# Minibinder design against a bacterial dinitrogenase iron-molybdenum cofactor biosynthesis domain-containing protein

Target sequence: MRVAIAVWNDRISPVFDTSNRLVLIDVEQGAERGRRIVEVGADSFPTQRARRLTELGVNVLICGAISRVLEELVSASGVVVIPWVSGPVEGVLRAYLAKRLSDSRWRMPGCRGRWRHRYAPAAPEGHRQT

Starting binder sequence: MSEEELERRVDEILEIFEEEAKEYIEKGGKEAVEEFLEQLKQVRKQMSPEEFVEFYEENRESLKKAFKNVFEASQ

Computed backbone of the complex, before any changes:
């Protein structure tokens, strides 16, 4: 499985639409097996940017802010998008591998409704939850 | 830069985002561009004023193009 993390300096890039660099991490059995840094072009049009992720074999994208149009394009290509993440890249990666990235410490402040509506479409209710 | 100067610069940057978005909202990109603008305002909340200014200064042209790209992709 391949995870892409959009980076700026040593932290999650605040905005994926303008991100230039990805860290690609190969993950097997919950462990990092390798990584490399690639460039995606800071000025690329949303369709080209989404296509680049597919060409790189990305299965999961971890990023900060992302426009709706770009997120929809990336998701439609079969990439799982985990947006609205903030923090140091190494901390975020550790949390992802430990299945703790949902902890609010990694979430962008103030992104309440938009993040939940996209990746937790229904919290379990006491009557009809799955 | 002093804390006061940083705070003023942050306010200026947020105004630049507002002005940039307004141009495309008037051209018919209202929903997509307003949503992107709101996301950029949330970026301010995840970092210090100094980090936010540094991010903007390093990415100012790409951010400008991102508004255009969001608008064009929404058409």
């Amino acid at each position: 499985m391949r995870v892409a993390i959009a980076v700026w300096n040593d932290r999650i890039s605040p905005v994926f639409d303008t991100s230039n660099r990805l860290v690609l991490i190969d993950v097997e059995q919950g462990a990092e097996r390798g990584r490399r840094i690639v460039e995606v072009g800071a000025d690329s049009f949303p369709t080209q940017r989404a296509r680049r992720l597919t060409e790189l074999g990305v299965n999961v994208l971890i990023c900060g802010a992302i426009s709706r149009v770009l997120e929809e394009l990336v998701s439609a290509s079969g990439v799982v998008v985990i947006p609205w993440v903030s923090g140091p890249v190494e901390g975020v990666l550790r949390a992802y591998l430990a299945k703790r990235l949902s902890d609010s410490r990694w979430r962008m402040p103030g992104c309440r409704g938009r993040w939940r509506h996209r990746y937790a479409p229904a919290a379990p209710e006491g009557h009809r939850q799955t | 830069m002093s804390e006061e100067e940083l705070e003023r610069r942050v306010d200026e940057i947020l105004e630049i985002f507002e002005e940039e978005a307004k141009e495309y909202i008037e051209k018919g990109g209202k929903e997509a561009v307003e949503e992107f603008l709101e996301q950029l305002k949330q970026v301010r909340k995840q970092m210090s004023p100094e980090e936010f200014v540094e991010f903007y200064e390093e990415n100012r042209e790409s951010l400008k193009k991102a508004f255009k790209n969001v608008f064009e992709a929404s058409q």

All structures and binding outcomes here are computed predictions, with no affinity measurements behind them.

## 1. Positions 43, 54 and 55

The first variant changes the binder's V to P at position 43, E to Y at position 54 and F to H at position 55. In the starting design, the initial reference, V43 rests on target P14, E54 on target W8, and F55 on target W8, P14 and V15.

The result is a large predicted loss. The variant cannot be placed reliably on the target, so its contacts are unknown. Proline may disrupt helix 2 and histidine may suit a nonpolar patch poorly, but their effects cannot be separated.

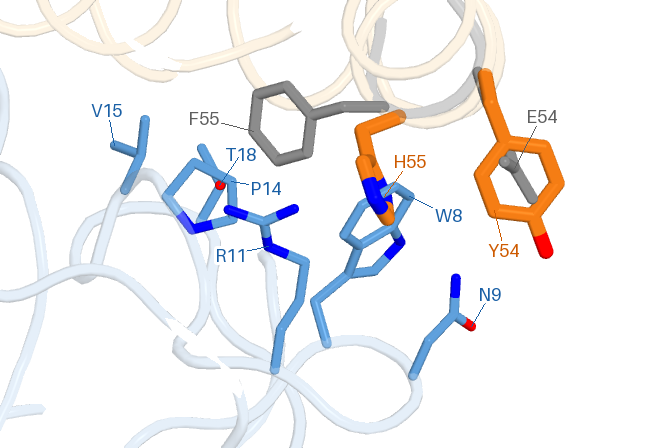
F to H at position 55 and E to Y at position 54, overlaid on the reference pose near target W8, P14 and V15, with old side chains gray, new ones orange and target residues blue. In every panel, a dashed line is a polar contact in that particular model; only those that persist from model to model count as bonds in the text.

## 2. Position 36

This variant changes F to L at position 36 in helix 2, where the phenyl ring lies against target V15, D17 and S67.

A predicted loss follows. L36 only grazes target V15, and binder L40 and F55 lose hold of that residue, despite new backbone hydrogen bonds elsewhere. Leucine is probably too small to fill the ring's space.

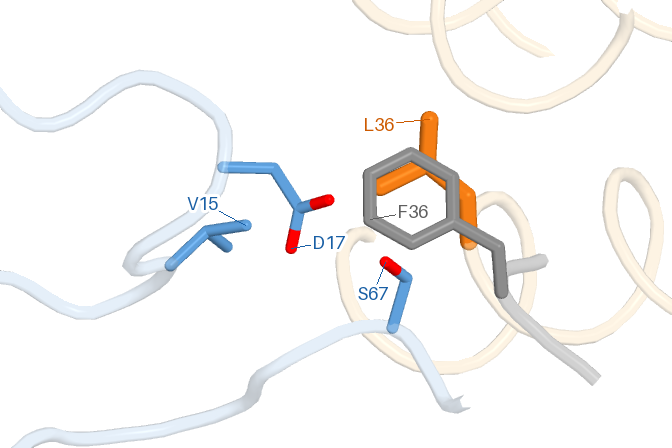
F to L at position 36, with target V15, D17 and S67.

## 3. Position 39

The mutation is Q to L at position 39 in helix 2. Q39 hydrogen-bonds to the backbone of target I66 and leans on target W84.

The variant shows a predicted loss. L39 touches target V15, A65, I66 and W84, but its side chain cannot form a hydrogen bond. Broader nonpolar contact apparently does not compensate for leaving the target backbone without its partner.

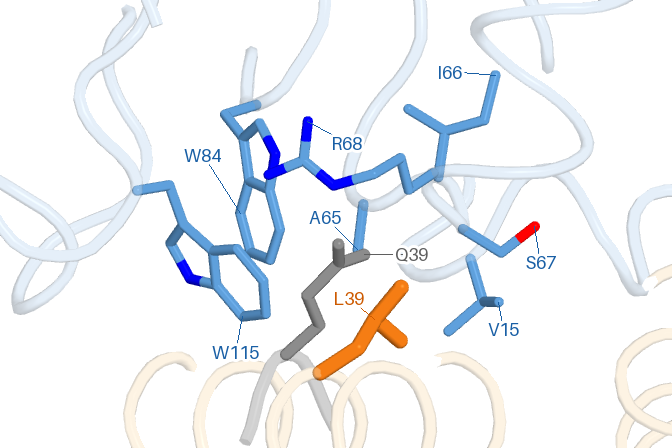
Q to L at position 39, with target V15, A65, I66 and W84.

## 4. Positions 35, 40 and 42

Helix 2 takes E to D at position 35, L to I at position 40 and Q to E at position 42. E35 forms a salt bridge with target R68, L40 touches target V15, and Q42 skims the target loop from M108 to C111.

Together they give a predicted gain, and this variant becomes the reference. D35 keeps the R68 salt bridge, adds another to target R114 and hydrogen-bonds to the R68 backbone. E42 settles against target P109 and G110, while I40 makes no lasting contact. Acidic side chains plausibly suit this arginine-rich region, though no single mutation can be credited.

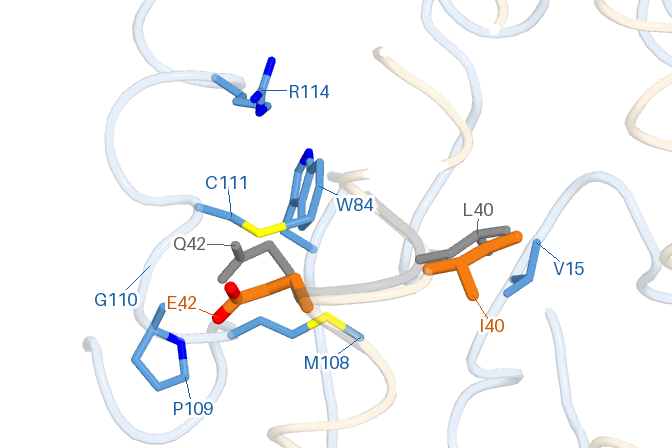
Q to E at position 42 and L to I at position 40, with target V15, P109, G110 and R114.

## 5. Position 39

Here the mutation is Q to K at position 39. In the reference, Q39 touches target A65 and W84 and hydrogen-bonds to the backbone of target I66.

This is a predicted gain, and the variant is carried forward as the reference. K39 retains the I66 bond and the W84 contact, while binder D35 loses its bridge to target R114. The contacts alone do not explain the improvement. Lysine's charged amine may be a better donor to the backbone carbonyl, something leucine cannot offer at all.

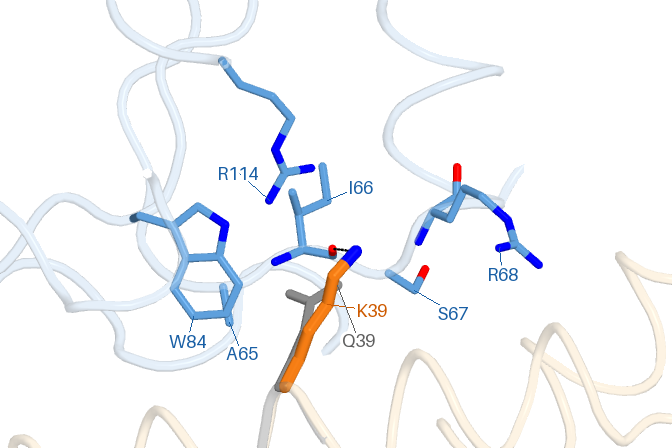
Q to K at position 39, with target A65, I66, W84 and R114.

## 6. Positions 42, 58 and 63

This variant combines E to Q at position 42, E to R at position 58 and L to D at position 63. E42 now rests on target W84. In helix 3, E58 touches and hydrogen-bonds to target W8, and L63 lies against target T18.

The combination brings a predicted loss. Q42 keeps W84 and adds target G110 and C111, R58 bonds to target N9 instead of W8, and D63 hardly reaches T18. Losing the W8 bond or putting a charge in leucine's place could each contribute.

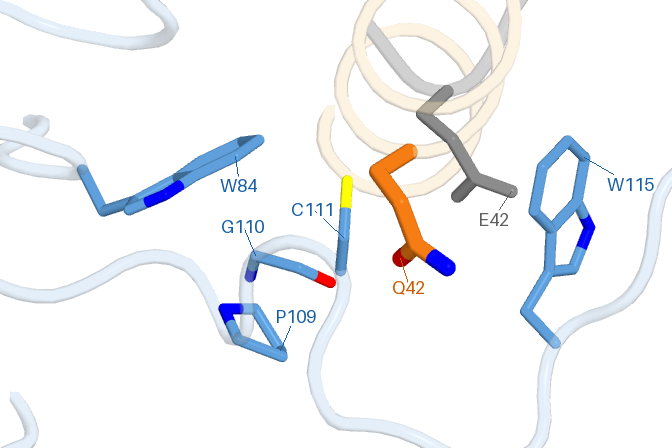
E to Q at position 42, with target W84, G110 and C111.

## 7. Position 55

The mutation is F to I at position 55, where the ring spans target W8, P14 and V15 from helix 3.

The outcome is a predicted loss. I55 still meets W8 and P14 but falls short of V15. Isoleucine is also hydrophobic, so the ring's reach and flat shape probably matter.

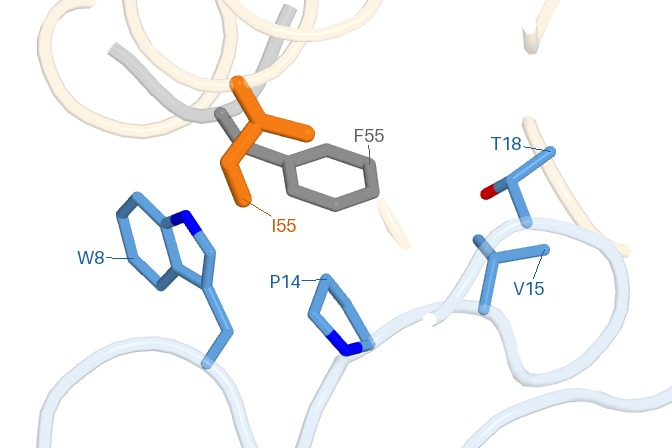
F to I at position 55, with target W8, P14 and V15.

## 8. Position 59

This variant changes N to H at position 59 in helix 3. N59 only brushes target W8 and T18.

Predicted binding is essentially unchanged, and the reference stays. H59 sits more firmly against W8, but that extra contact seems to add little.

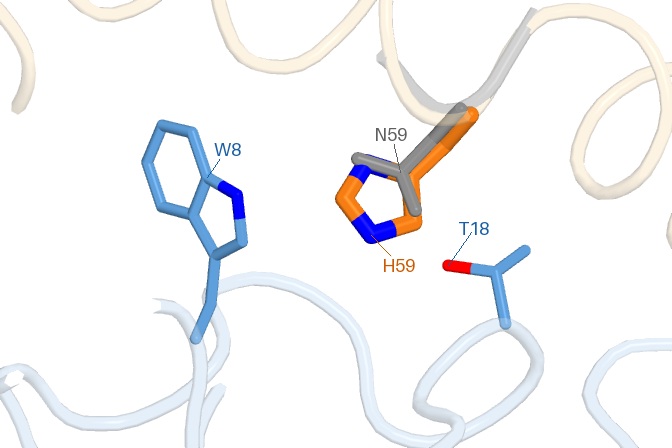
N to H at position 59, with target W8 and T18.

## 9. Position 72

The mutation is E to G at position 72, near the end of helix 3, where glutamate lies against target F45.

A large predicted loss results. G72 has no persistent contact with the target. Glycine removes the side chain that covered F45 and also tends to destabilize helices, and both effects may contribute.

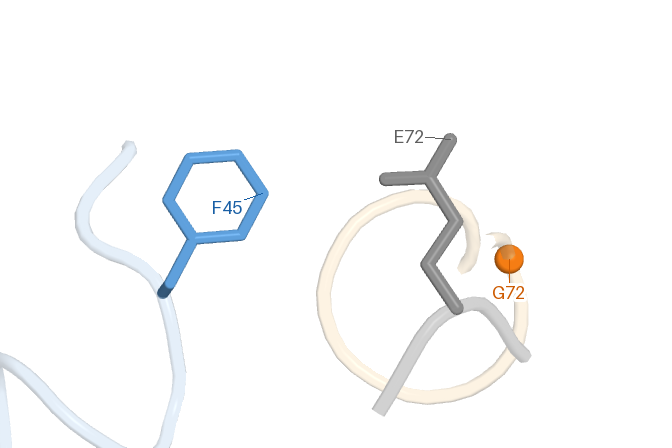
E to G at position 72, with target F45.

## 10. Positions 31, 51 and 55

The mutations are E to D at position 31, E to N at position 51 and F to Q at position 55. E31 grazes target R68, E51 forms a salt bridge with target R11, and F55 covers target W8, P14 and V15.

The set produces a predicted loss. The D31 backbone hydrogen-bonds to R68, while N51 gives up the salt bridge. Q55 touches P14 and bonds to W8 but misses V15, and binder E58 loses W8. Removing the ring is a plausible cause, given the isoleucine result.

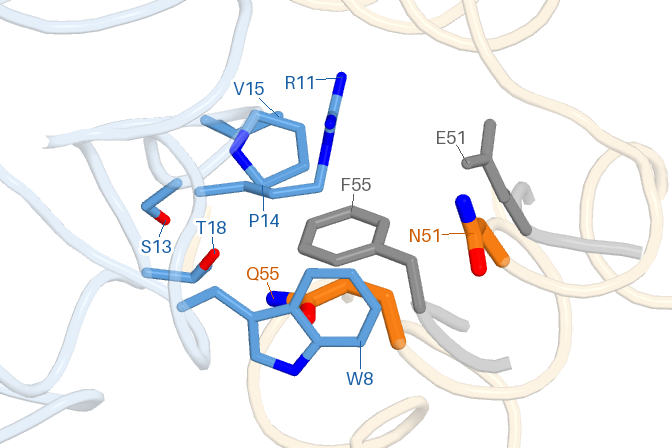
F to Q at position 55 and E to N at position 51, with target W8, R11, P14 and V15.

## 11. Position 69

This variant changes N to Y at position 69 in helix 3. N69 hydrogen-bonds to the backbone of target D43 and touches target F45 and P46.

There is no clear predicted gain or loss, so the mutation is not kept. Y69 preserves those interactions and spreads over target D43 and S44. The site appears to accept bulk without rewarding it.

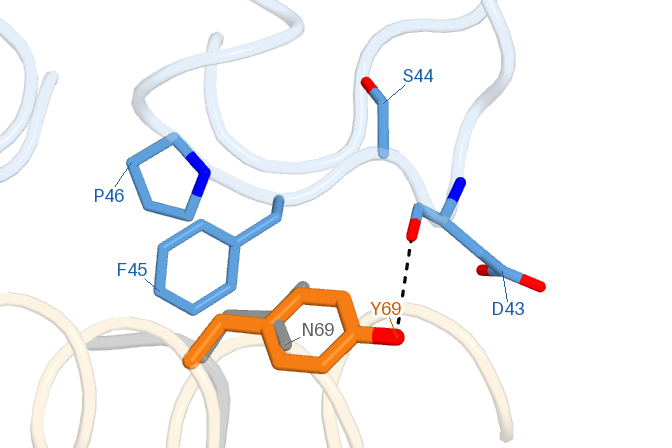
N to Y at position 69, with target D43, S44, F45 and P46.

## 12. Positions 39, 69 and 73

This variant has K to Q at position 39, N to Q at position 69 and A to E at position 73. K39 bonds to the target's I66 backbone and touches its W84. N69 bonds to the target's D43 backbone, and both N69 and A73 meet target F45 and P46.

The predicted loss is large. Q39 and Q69 keep their backbone bonds, but E73 shifts to target P46 and V69, and both it and binder E72 lose F45. Reversing the earlier lysine mutation probably costs something, and a charge at position 73 may disturb the nonpolar packing.

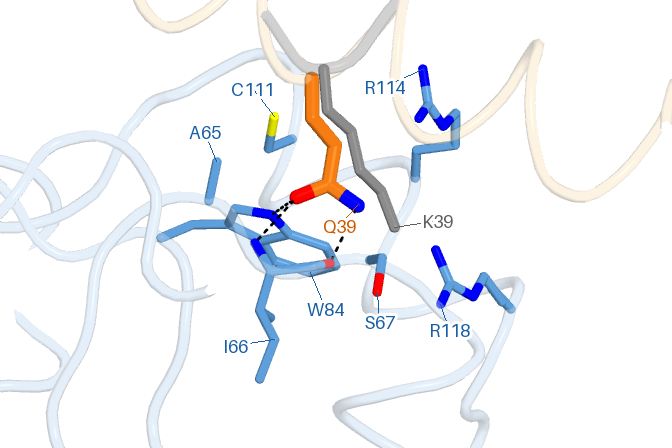
K to Q at position 39, with target A65, I66 and W84.

## 13. Positions 58, 70 and 73

Helix 3 takes E to W at position 58, V to A at position 70 and A to I at position 73. E58 hydrogen-bonds to target W8, V70 lightly touches target D17, S67 and V69, and A73 sits against target F45 and P46.

These add up to a large predicted loss. W58 finds no stable partner, A70 only brushes V69, and I73 keeps F45 and P46 while adding V69. The missing W8 bond, the smaller residue at 70 or crowding at 73 could be responsible.

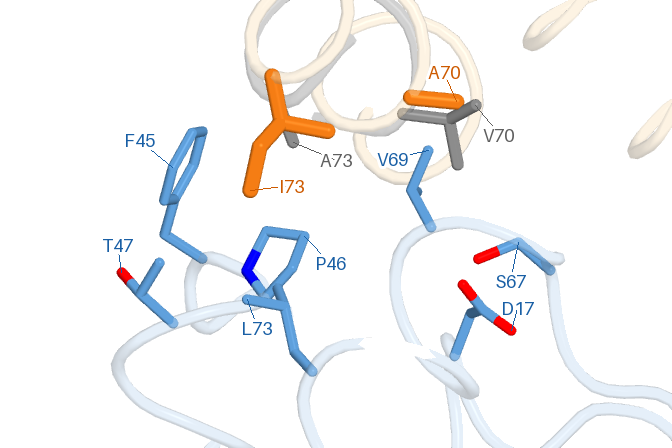
A to I at position 73 and V to A at position 70, with target F45, P46 and V69.

## 14. Position 70

The mutation is V to I at position 70, where valine makes glancing contact with target D17, S67 and V69.

The prediction stays about level, leaving the reference in place. I70 rests against S67, but one extra methyl group apparently makes little difference here.

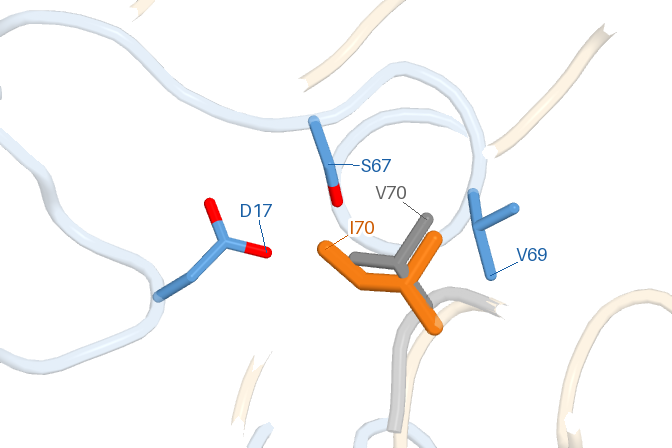
V to I at position 70, with target D17, S67 and V69.

## 15. Position 51

This variant changes E to V at position 51 in helix 3, where glutamate forms a salt bridge with target R11.

The predicted effect is neutral, and the mutation is not carried forward. V51 lies against target W8 and R11. Either the salt bridge contributes little or nonpolar contact makes up for it.

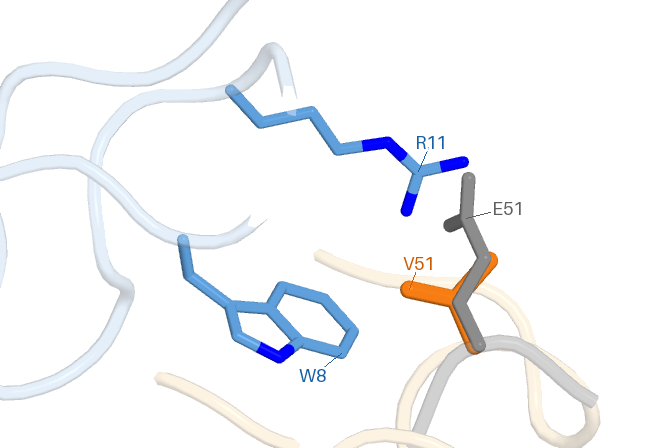
E to V at position 51, with target W8 and R11.

## 16. Positions 31, 54 and 55

The mutations are E to L at position 31, E to R at position 54 and F to P at position 55. E31 brushes target R68, E54 touches target W8, and F55 spans target W8, P14 and V15.

The variant shows a large predicted loss. L31 makes no lasting contact, R54 stays on W8, and P55 misses V15. Binder E58 also loses W8, and binder S62 loses target T18. Proline is the likeliest cause, since it removes the ring and can distort helix 3, but it is not tested alone.

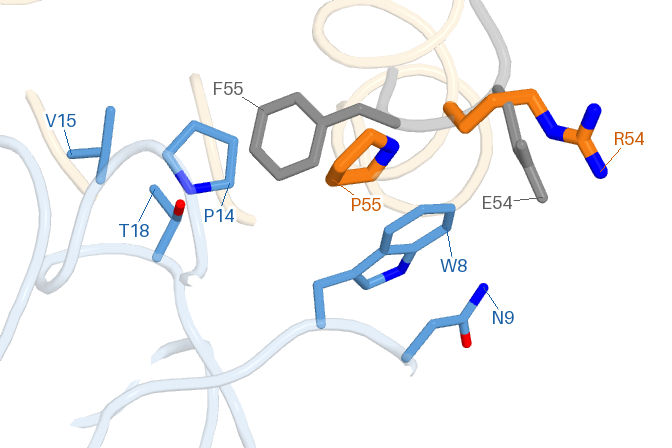
F to P at position 55 and E to R at position 54, with target W8, P14 and V15.

## 17. Positions 51, 55 and 69

This variant combines E to N at position 51, F to Y at position 55 and N to Q at position 69. E51 pairs with target R11, F55 covers target W8, P14 and V15, and N69 bonds to the target's D43 backbone beside its F45 and P46.

Neither a predicted gain nor a loss emerges, and the reference stays. N51 drops the salt bridge, Q69 preserves asparagine's contacts, and Y55 covers the whole patch while bonding to the V15 backbone. This suggests that N51 and Q69 are not the main causes of the losses in variants 10 and 12.

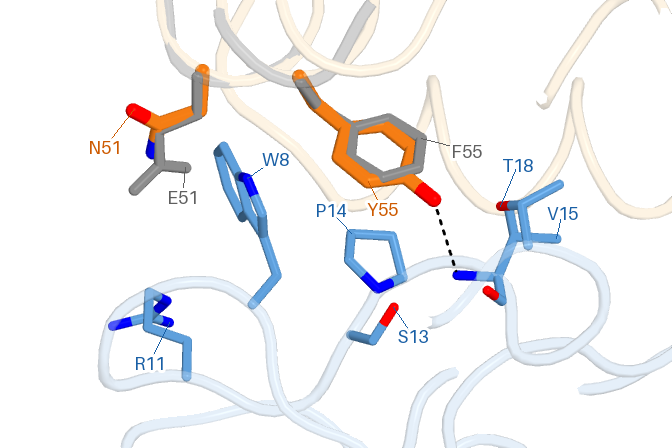
F to Y at position 55 and E to N at position 51, with target W8, R11, P14 and V15.

## The best design and what the target favors

Variant 5 is the best overall, with a confidently modelled interface and a large predicted gain over the start. It carries E to D at position 35, Q to K at position 39, L to I at position 40 and Q to E at position 42.

Final binder sequence: MSEEELERRVDEILEIFEEEAKEYIEKGGKEAVEDFLEKIKEVRKQMSPEEFVEFYEENRESLKKAFKNVFEASQ

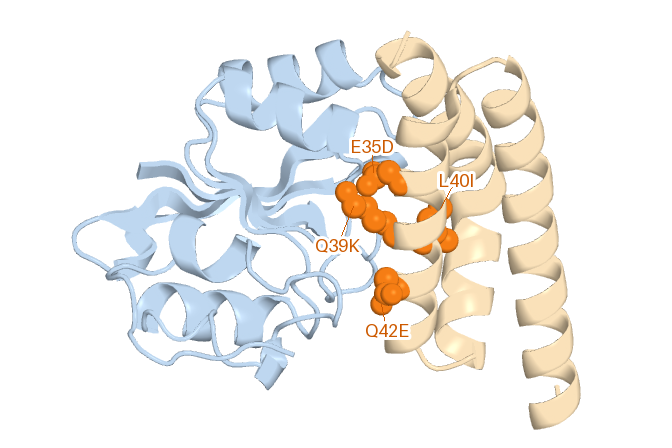
The final complex, with the target pale blue, the binder pale orange and the side chains that differ from the start as orange spheres.

The predictions favor aromatic rings at binder positions 36 and 55, both reaching target V15. Phenylalanine suits both, and tyrosine appears acceptable at 55. Position 39 favors a hydrogen-bond donor for the target's I66 backbone, with lysine ahead of glutamine and leucine behind both. Position 72 favors a helix-forming side chain that covers target F45.

Evidence from combined mutations, which is less certain, supports D35 beside target R68, E42 beside target W84, E58 bonded to target W8, nonpolar L63 on target T18 and a small A73 against target F45 and P46. Binder positions 51, 59, 69 and 70 tolerate some substitution without a predicted gain.

The predictions argue against proline or glycine in the contacting helices, smaller aliphatic replacements for either ring, and trading the backbone hydrogen bond at position 39 for more nonpolar contact.